# Fitting a nanobody to a DnaD domain protein

A binder for this site on a DnaD domain protein from Halalkalibacter has to reconcile two kinds of chemistry. The target's helices and loops mix hydrophobic side chains, which favor burial, with charged ones, which need water or a polar partner.

Target sequence: MDLQQNQRKDSVTGLSEEEKVINYYETITLEKLLKERYEGSKLVKEDLEMIQELQSNFKLPDPVIKVLIDFVFITQDFQLPKFRIDQIASDWSRKKVSTVKQAMEFAKSELDYSRR

Starting nanobody (VHH): QVQLVESGGGLVQAGGSLRLSCAASGYDFIFNPMGWFRQAPGKEREGVAAMIIPFDATLYADSVKGRFTISRDKGKNTVYLQMDSLKPEDTATYYCAANPRSSLRSNALHWGQGTQVTVSS

Folding the sequences together gives this model.
Amino acid sequence: MDLQQNQRKDSVTGLSEEEKVINYYETITLEKLLKERYEGSKLVKEDLEMIQELQSNFKLPDPVIKVLIDFVFITQDFQLPKFRIDQIASDWSRKKVSTVKQAMEFAKSELDYSRR
Amino acid sequence: QVQLVESGGGLVQAGGSLRLSCAASGYDFIFNPMGWFRQAPGKEREGVAAMIIPFDATLYADSVKGRFTISRDKGKNTVYLQMDSLKPEDTATYYCAANPRSSLRSNALHWGQGTQVTVSS
């Protein structure tokens, strides 16, 4: 499953699949993203506080933070363990991850590594 | 209202191949995880493969790595499971699942009706 094969554009929007995903993260609010992932589940107060700390402590652009949270949420059984969040946030800050596309590429690298 | 419809199951000899399809409506795969699960009689449902399109990633259960391939058609809301080198222990009802909890664990947000795969020795 290679995003490079997503050059075909949607006739309705004129966007490739990769462009659609990037636009999704840039335009969706964090609240709406969490609601879409937590449907029928519970997001506890501690998770919300951790997200606020993430936004405060790791000079990452908001769209990048949304990618990070979504990646951790999807891969960690729809939970937001602080250890994993901090680990990735620290790594991406050091690498100066600044765009959604970069965040998606690094998220894929993290997933491939952890499966080994 | 999310609808997932599986097809492509059947009876096949050991060593053979099948390709399962899952057509979805009311749900957009491009933003959300999709996967395949299976359940043999008397066993718990288990994850087989998952696709995470935003991160261009695929996940497989150890028991199927190298034999099964999850894929999709761009521009269609359809996911496939190519199953090669089939074994009798692959006999199960196979389910398409949307937004699987814990990637390859037994739970998901939406389920299809299932398609039977029977592998004879």

All structures and outcomes described here were computed, and none was measured. Numbering is sequential along each chain and follows no antibody scheme. Each variant was built on, and compared with, the best design so far, called the reference.

## Asn32Asp and Thr58Leu

Together, Asn32Asp in CDR1 and Thr58Leu in CDR2 left predicted binding about the same, and neither was kept. The binder's Asn32 had hydrogen-bonded to target Arg37, and aspartate made this a salt bridge. Meanwhile, position 58 lost its backbone hydrogen bond to target Arg115. A gain may have offset a loss, or both may have mattered little.

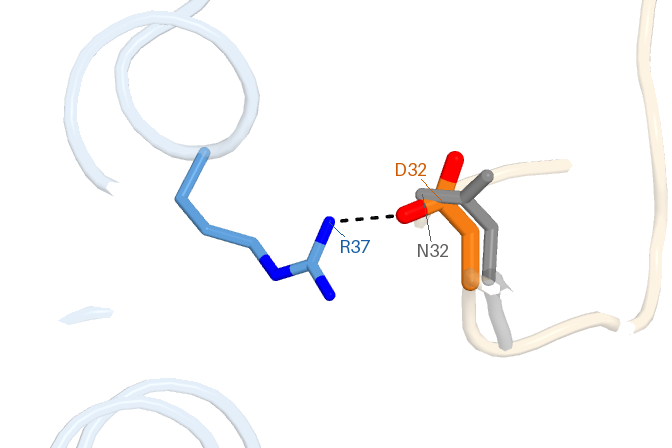
Asn32Asp beside target Arg37, with the old side chain in gray, the new one in orange and target residues in blue. These views use one predicted model apiece and draw its polar contacts as dashes; the discussion ignores those that don't recur across predictions.

## Pro54Lys

Pro54Lys in CDR2 was predicted to improve binding, and it became the reference. Proline had rested against target Val21 and Tyr25. Lysine preserved that packing while adding a hydrogen bond to Tyr25 and a salt bridge to target Asp70.

Lysine's hydrocarbon stem and charged tip suit such a mixed surface. The new bonds apparently outweighed both the nearby positive charge of target Arg37 and the loss of binder Ile30's contact with target Lys20.

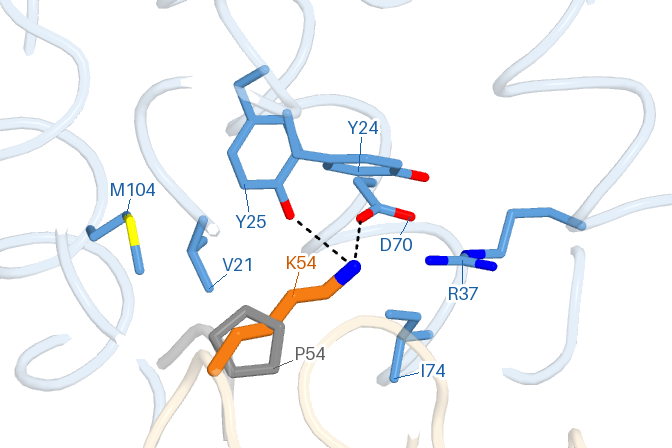
Pro54Lys among target residues including Val21, Tyr25, Arg37 and Asp70.

## Thr58Tyr and Asn99Tyr

Pairing Thr58Tyr in CDR2 with Asn99Tyr in CDR3 made no clear difference to predicted binding, so the reference stood. Position 58 again lost its bond to target Arg115. Asn99 had only grazed target Glu36 and Arg37, whereas tyrosine packed against target Phe78.

The pose also shifted, bringing binder Phe55 and Leu59 onto target Leu111 but separating binder Leu109 from target Glu39. Contacts seem to have been traded without net gain.

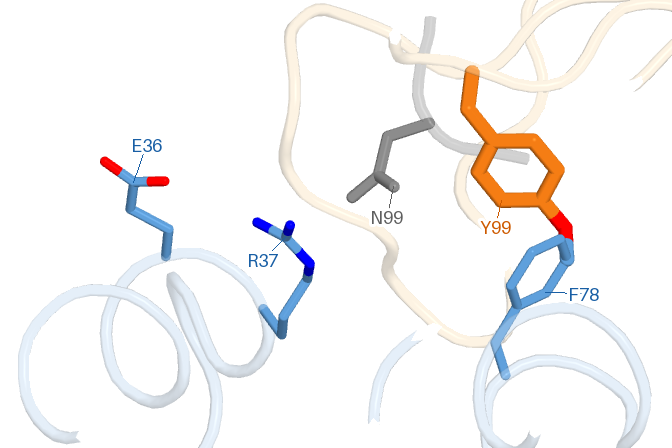
Asn99Tyr with target Glu36, Arg37 and Phe78.

## Pro100Leu

Predicted binding was essentially unchanged by Pro100Leu in CDR3, which was set aside. Proline had no stable target contact, and leucine merely brushed target Phe78, probably burying too little surface to matter.

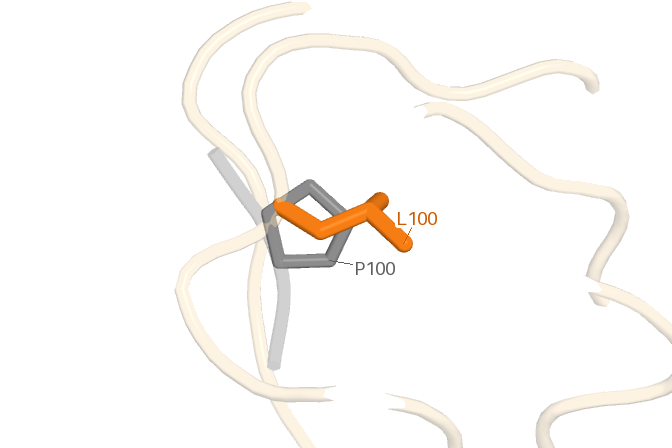
Pro100Leu, with no target residue close enough to be drawn.

## Ile52Lys and Asp56Glu

The CDR2 edits Ile52Lys and Asp56Glu were predicted to impair binding severely and were dropped. In the reference, binder Ile52 lay against target Ile74, and binder Asp56 against target Lys108. The variant could not be docked with confidence, so its contacts are unknown. A long, positive lysine may have fitted poorly beside Ile74, but its effect cannot be separated from the glutamate's.

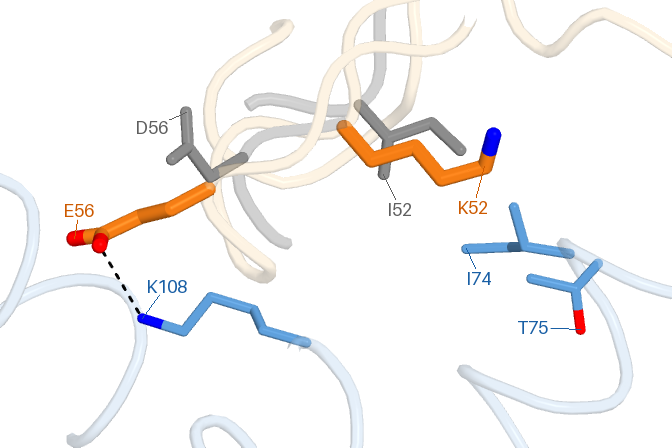
Ile52Lys and Asp56Glu with target Ile74, Thr75 and Lys108.

## Lys54Ile

Lys54Ile in CDR2 was predicted to impair binding, so lysine stayed. Isoleucine still touched target Val21 but gave up the contacts with Tyr25 and the salt bridge to Asp70. Relief from the like charge of target Arg37 evidently did not compensate. Since proline and isoleucine both trailed lysine, this position probably benefits from reach and a charged tip.

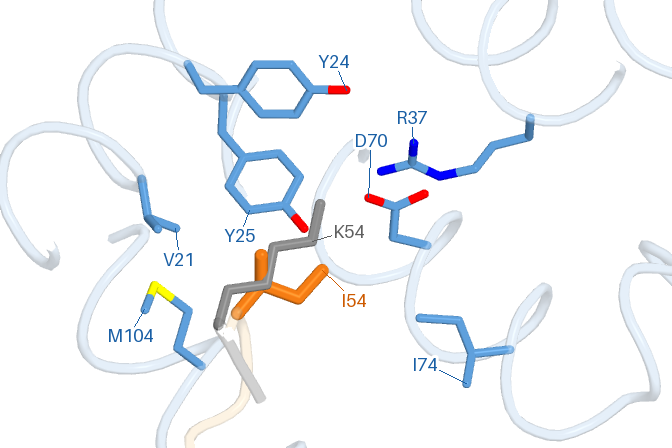
Lys54Ile among target residues including Val21, Tyr25, Arg37 and Asp70.

## Asn107Tyr

With Asn107Tyr in CDR3, predicted binding held level, and the edit was not retained. Neither side chain engaged the target consistently, so the aromatic ring had no evident partner. Elsewhere, binder Phe55 lost contact with target Val67.

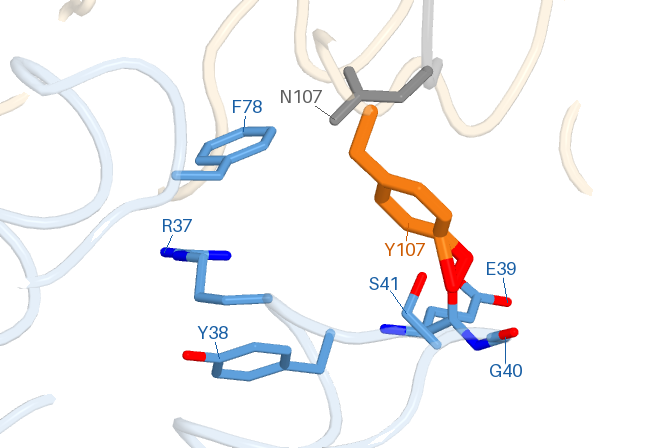
Asn107Tyr near target Arg37 through Ser41 and Phe78.

## Phe31Leu and Ala57Tyr

Combining Phe31Leu in CDR1 with Ala57Tyr in CDR2 was predicted to improve binding greatly, and both entered the reference. Like phenylalanine, leucine packed against target Lys20, Val21 and Tyr24 and kept a backbone hydrogen bond to Arg37. Alanine had touched only target Leu111, while tyrosine's broad ring also reached Arg115.

Binder Asp28 gained a salt bridge to target Lys20, binder Ile30 returned to that lysine, and binder Lys54 met target Met104. Some contacts lapsed, including binder Arg101's bond to the Arg37 backbone. A better fit across both loops is plausible, but neither edit can be credited alone.

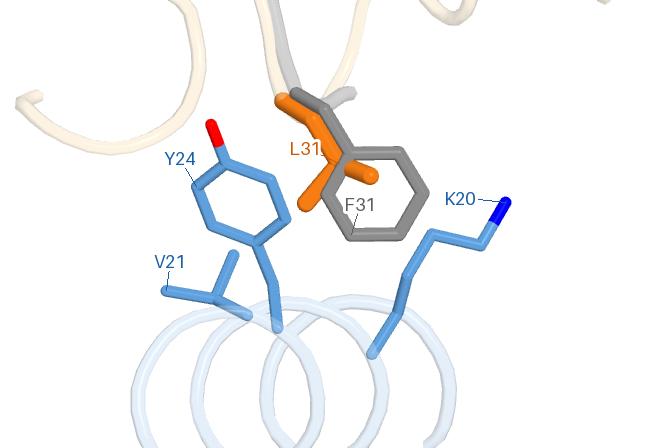
Phe31Leu with target Lys20, Val21 and Tyr24.

## Ser102Asp

Ser102Asp in CDR3 had little effect on predicted binding and was not adopted. Serine had hydrogen-bonded to target Asp77, whereas aspartate found no lasting partner, perhaps because the like charges repelled. Binder Arg101 and Arg105 also lost bonds to Asp77. That these losses cost so little suggests this polar patch contributed modestly.

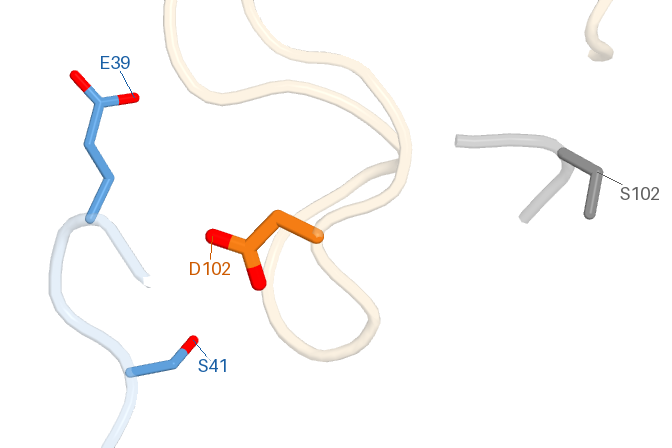
Ser102Asp with target Glu39 and Ser41, the old binder laid onto the new pose.

## Ala108Ser

The CDR3 edit Ala108Ser was neutral for predicted binding, and alanine stayed. Neither residue made steady target contact, so the added hydroxyl offered nothing obvious. Elsewhere, binder Tyr57 exchanged target Arg115 for Thr75, and binder Arg101 left target Asp77.

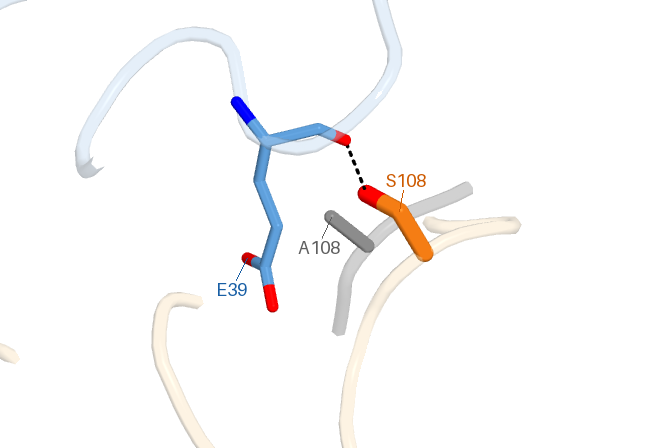
Ala108Ser near target Glu39.

## Arg101Val

Replacing CDR3's arginine through Arg101Val barely moved predicted binding, and the reference was retained. Valine preserved the packing against target Asp77 and Phe78 but lost the hydrogen bond to the Asp77 backbone. Arginine's length and charge thus seemed dispensable.

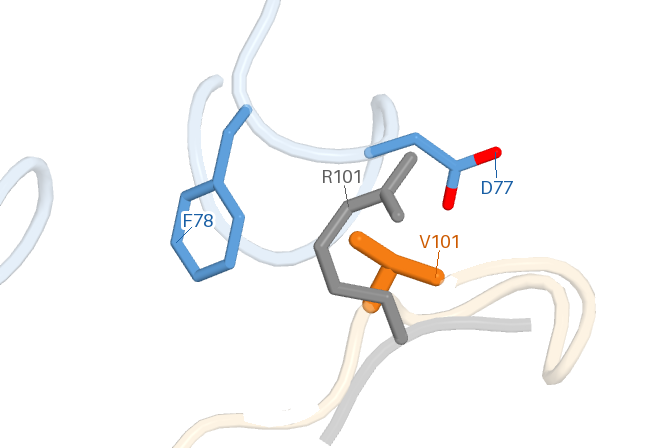
Arg101Val with target Asp77 and Phe78.

## Ile52Pro

Ile52Pro in CDR2 was predicted to impair binding sharply and was discarded. Proline still lay against target Ile74, and binder Phe55 even gained contacts with target Asp70 and Ile74. However, binder Lys54 lost its hydrogen bond to target Tyr25, and binder Arg101 moved from target Asp77 to Arg37.

These changes hardly explain so large a drop. Proline restricts the backbone and lacks an amide hydrogen, so it may have strained the loop.

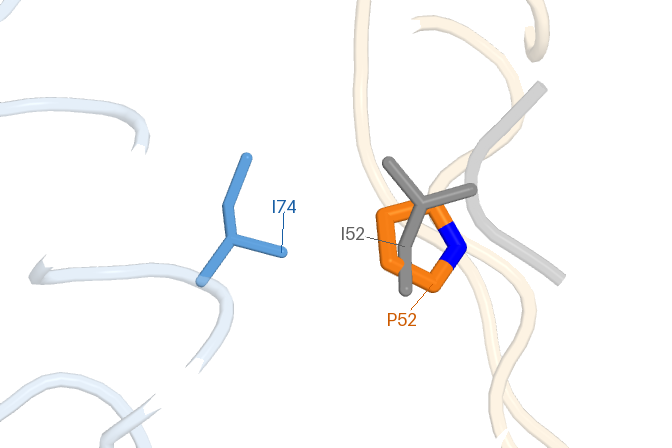
Ile52Pro beside target Ile74.

## Ile52Asp and Pro100Leu

Ile52Asp in CDR2, joined by Pro100Leu in CDR3, was predicted to improve binding, and the pair was carried forward. Aspartate kept isoleucine's contact with target Ile74, while leucine packed against target Phe78, which proline had only skimmed. Binder Phe55 gained target Val67, Asp70 and Ile74. Losses included binder Lys54's hydrogen bond to target Tyr25 and binder Asn99's contact with Phe78.

Pro100Leu had been neutral alone, which hints at a role for aspartate, perhaps in shaping CDR2. That test used an earlier reference, however, so the credit remains shared.

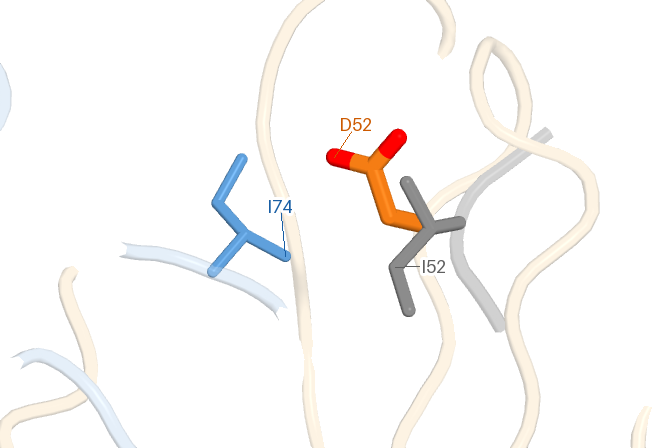
Ile52Asp beside target Ile74.

## Leu100Gly and Leu109Ser

Predicted binding stayed much the same with Leu100Gly and Leu109Ser in CDR3, and neither was kept. Glycine surrendered most of the contact with target Phe78. Serine remained against target Glu39, as leucine had been, and added a hydrogen bond.

Binder Thr58 and Arg101 lost bonds to target Arg115 and Glu39, respectively. Either serine compensated, or the lost contacts, including Leu100's, mattered little.

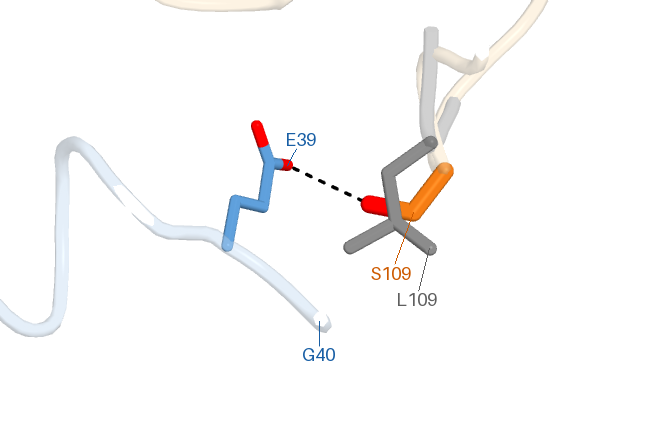
Leu109Ser with target Glu39 and Gly40.

## Tyr57Ile and Ser102Leu

Tyr57Ile in CDR2 and Ser102Leu in CDR3 were together predicted to impair binding, so both were rejected. Tyrosine had spanned target Thr75, Leu111 and Arg115, but isoleucine reached only Leu111. Leu102 traded serine's hydrogen bond to target Asp77 for packing against target Ile74. Binder Thr58 and Asn99 also lost hydrogen bonds.

Because position 102 had earlier lost its Asp77 bonds at little cost, the missing ring is the likelier cause, though this variant did not isolate it.

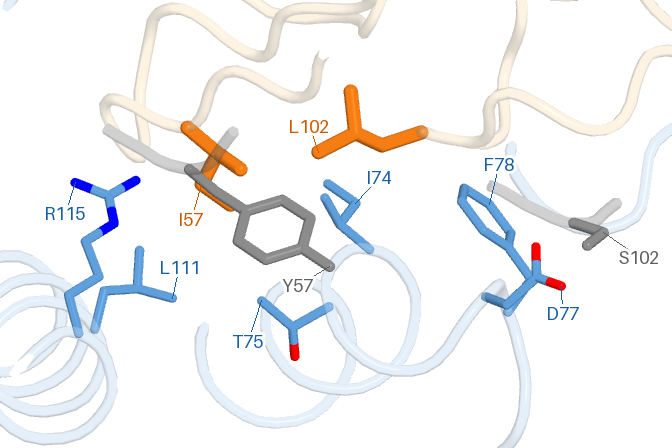
Tyr57Ile and Ser102Leu with target Ile74, Thr75, Asp77, Phe78, Leu111 and Arg115.

## Asp28Asn

Asp28Asn in CDR1 produced no appreciable change in predicted binding, and aspartate remained. Removing the charge broke the salt bridge to target Lys20, and binder Ile30 and Leu31 also left that residue. The bridge may have contributed little because water competes well for exposed charges.

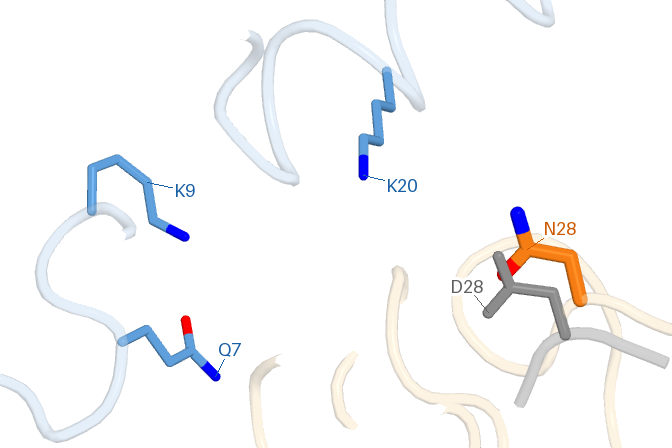
Asp28Asn with target Gln7, Lys9 and Lys20.

## The resulting design

The best design carried Phe31Leu, Ile52Asp, Pro54Lys, Ala57Tyr and Pro100Leu. It was predicted to bind far better than the starting nanobody, with a confidently modelled interface.

Final sequence: QVQLVESGGGLVQAGGSLRLSCAASGYDFILNPMGWFRQAPGKEREGVAAMDIKFDYTLYADSVKGRFTISRDKGKNTVYLQMDSLKPEDTATYYCAANLRSSLRSNALHWGQGTQVTVSS

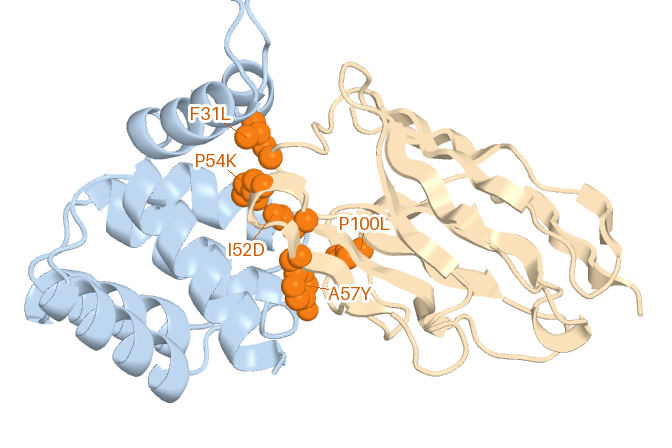
The final complex, with the target in pale blue, the binder in pale orange and side chains that differ from the start as orange spheres.

## What this target wants from a binder

The predictions favor an interface centered on CDR2. The clearest preference was for lysine at binder position 54, lying along target Val21, Tyr25 and Met104 and pairing with Asp70. Beside it, binder Phe55 covered a largely hydrophobic patch including target Val67, Phe71, Ile74 and Ala107, although it was never varied.

Paired edits support a broad aromatic side chain at binder position 57, against target Thr75, Leu111 and Arg115. They also support leucine at 31, against target Val21 and Tyr24, and aspartate at 52 together with leucine at 100, against target Ile74 and Phe78, respectively.

The predictions argue against proline at 52, isoleucine at 54, and the combinations of Lys52 with Glu56 and Ile57 with Leu102. Edits at the noncontacting positions 107 and 108 offered no gain, and individual polar bonds from 28, 101 and 102 appeared expendable. Above all, the predictions favor close packing on the target's helices, with a charged tip placed where it can reach Asp70.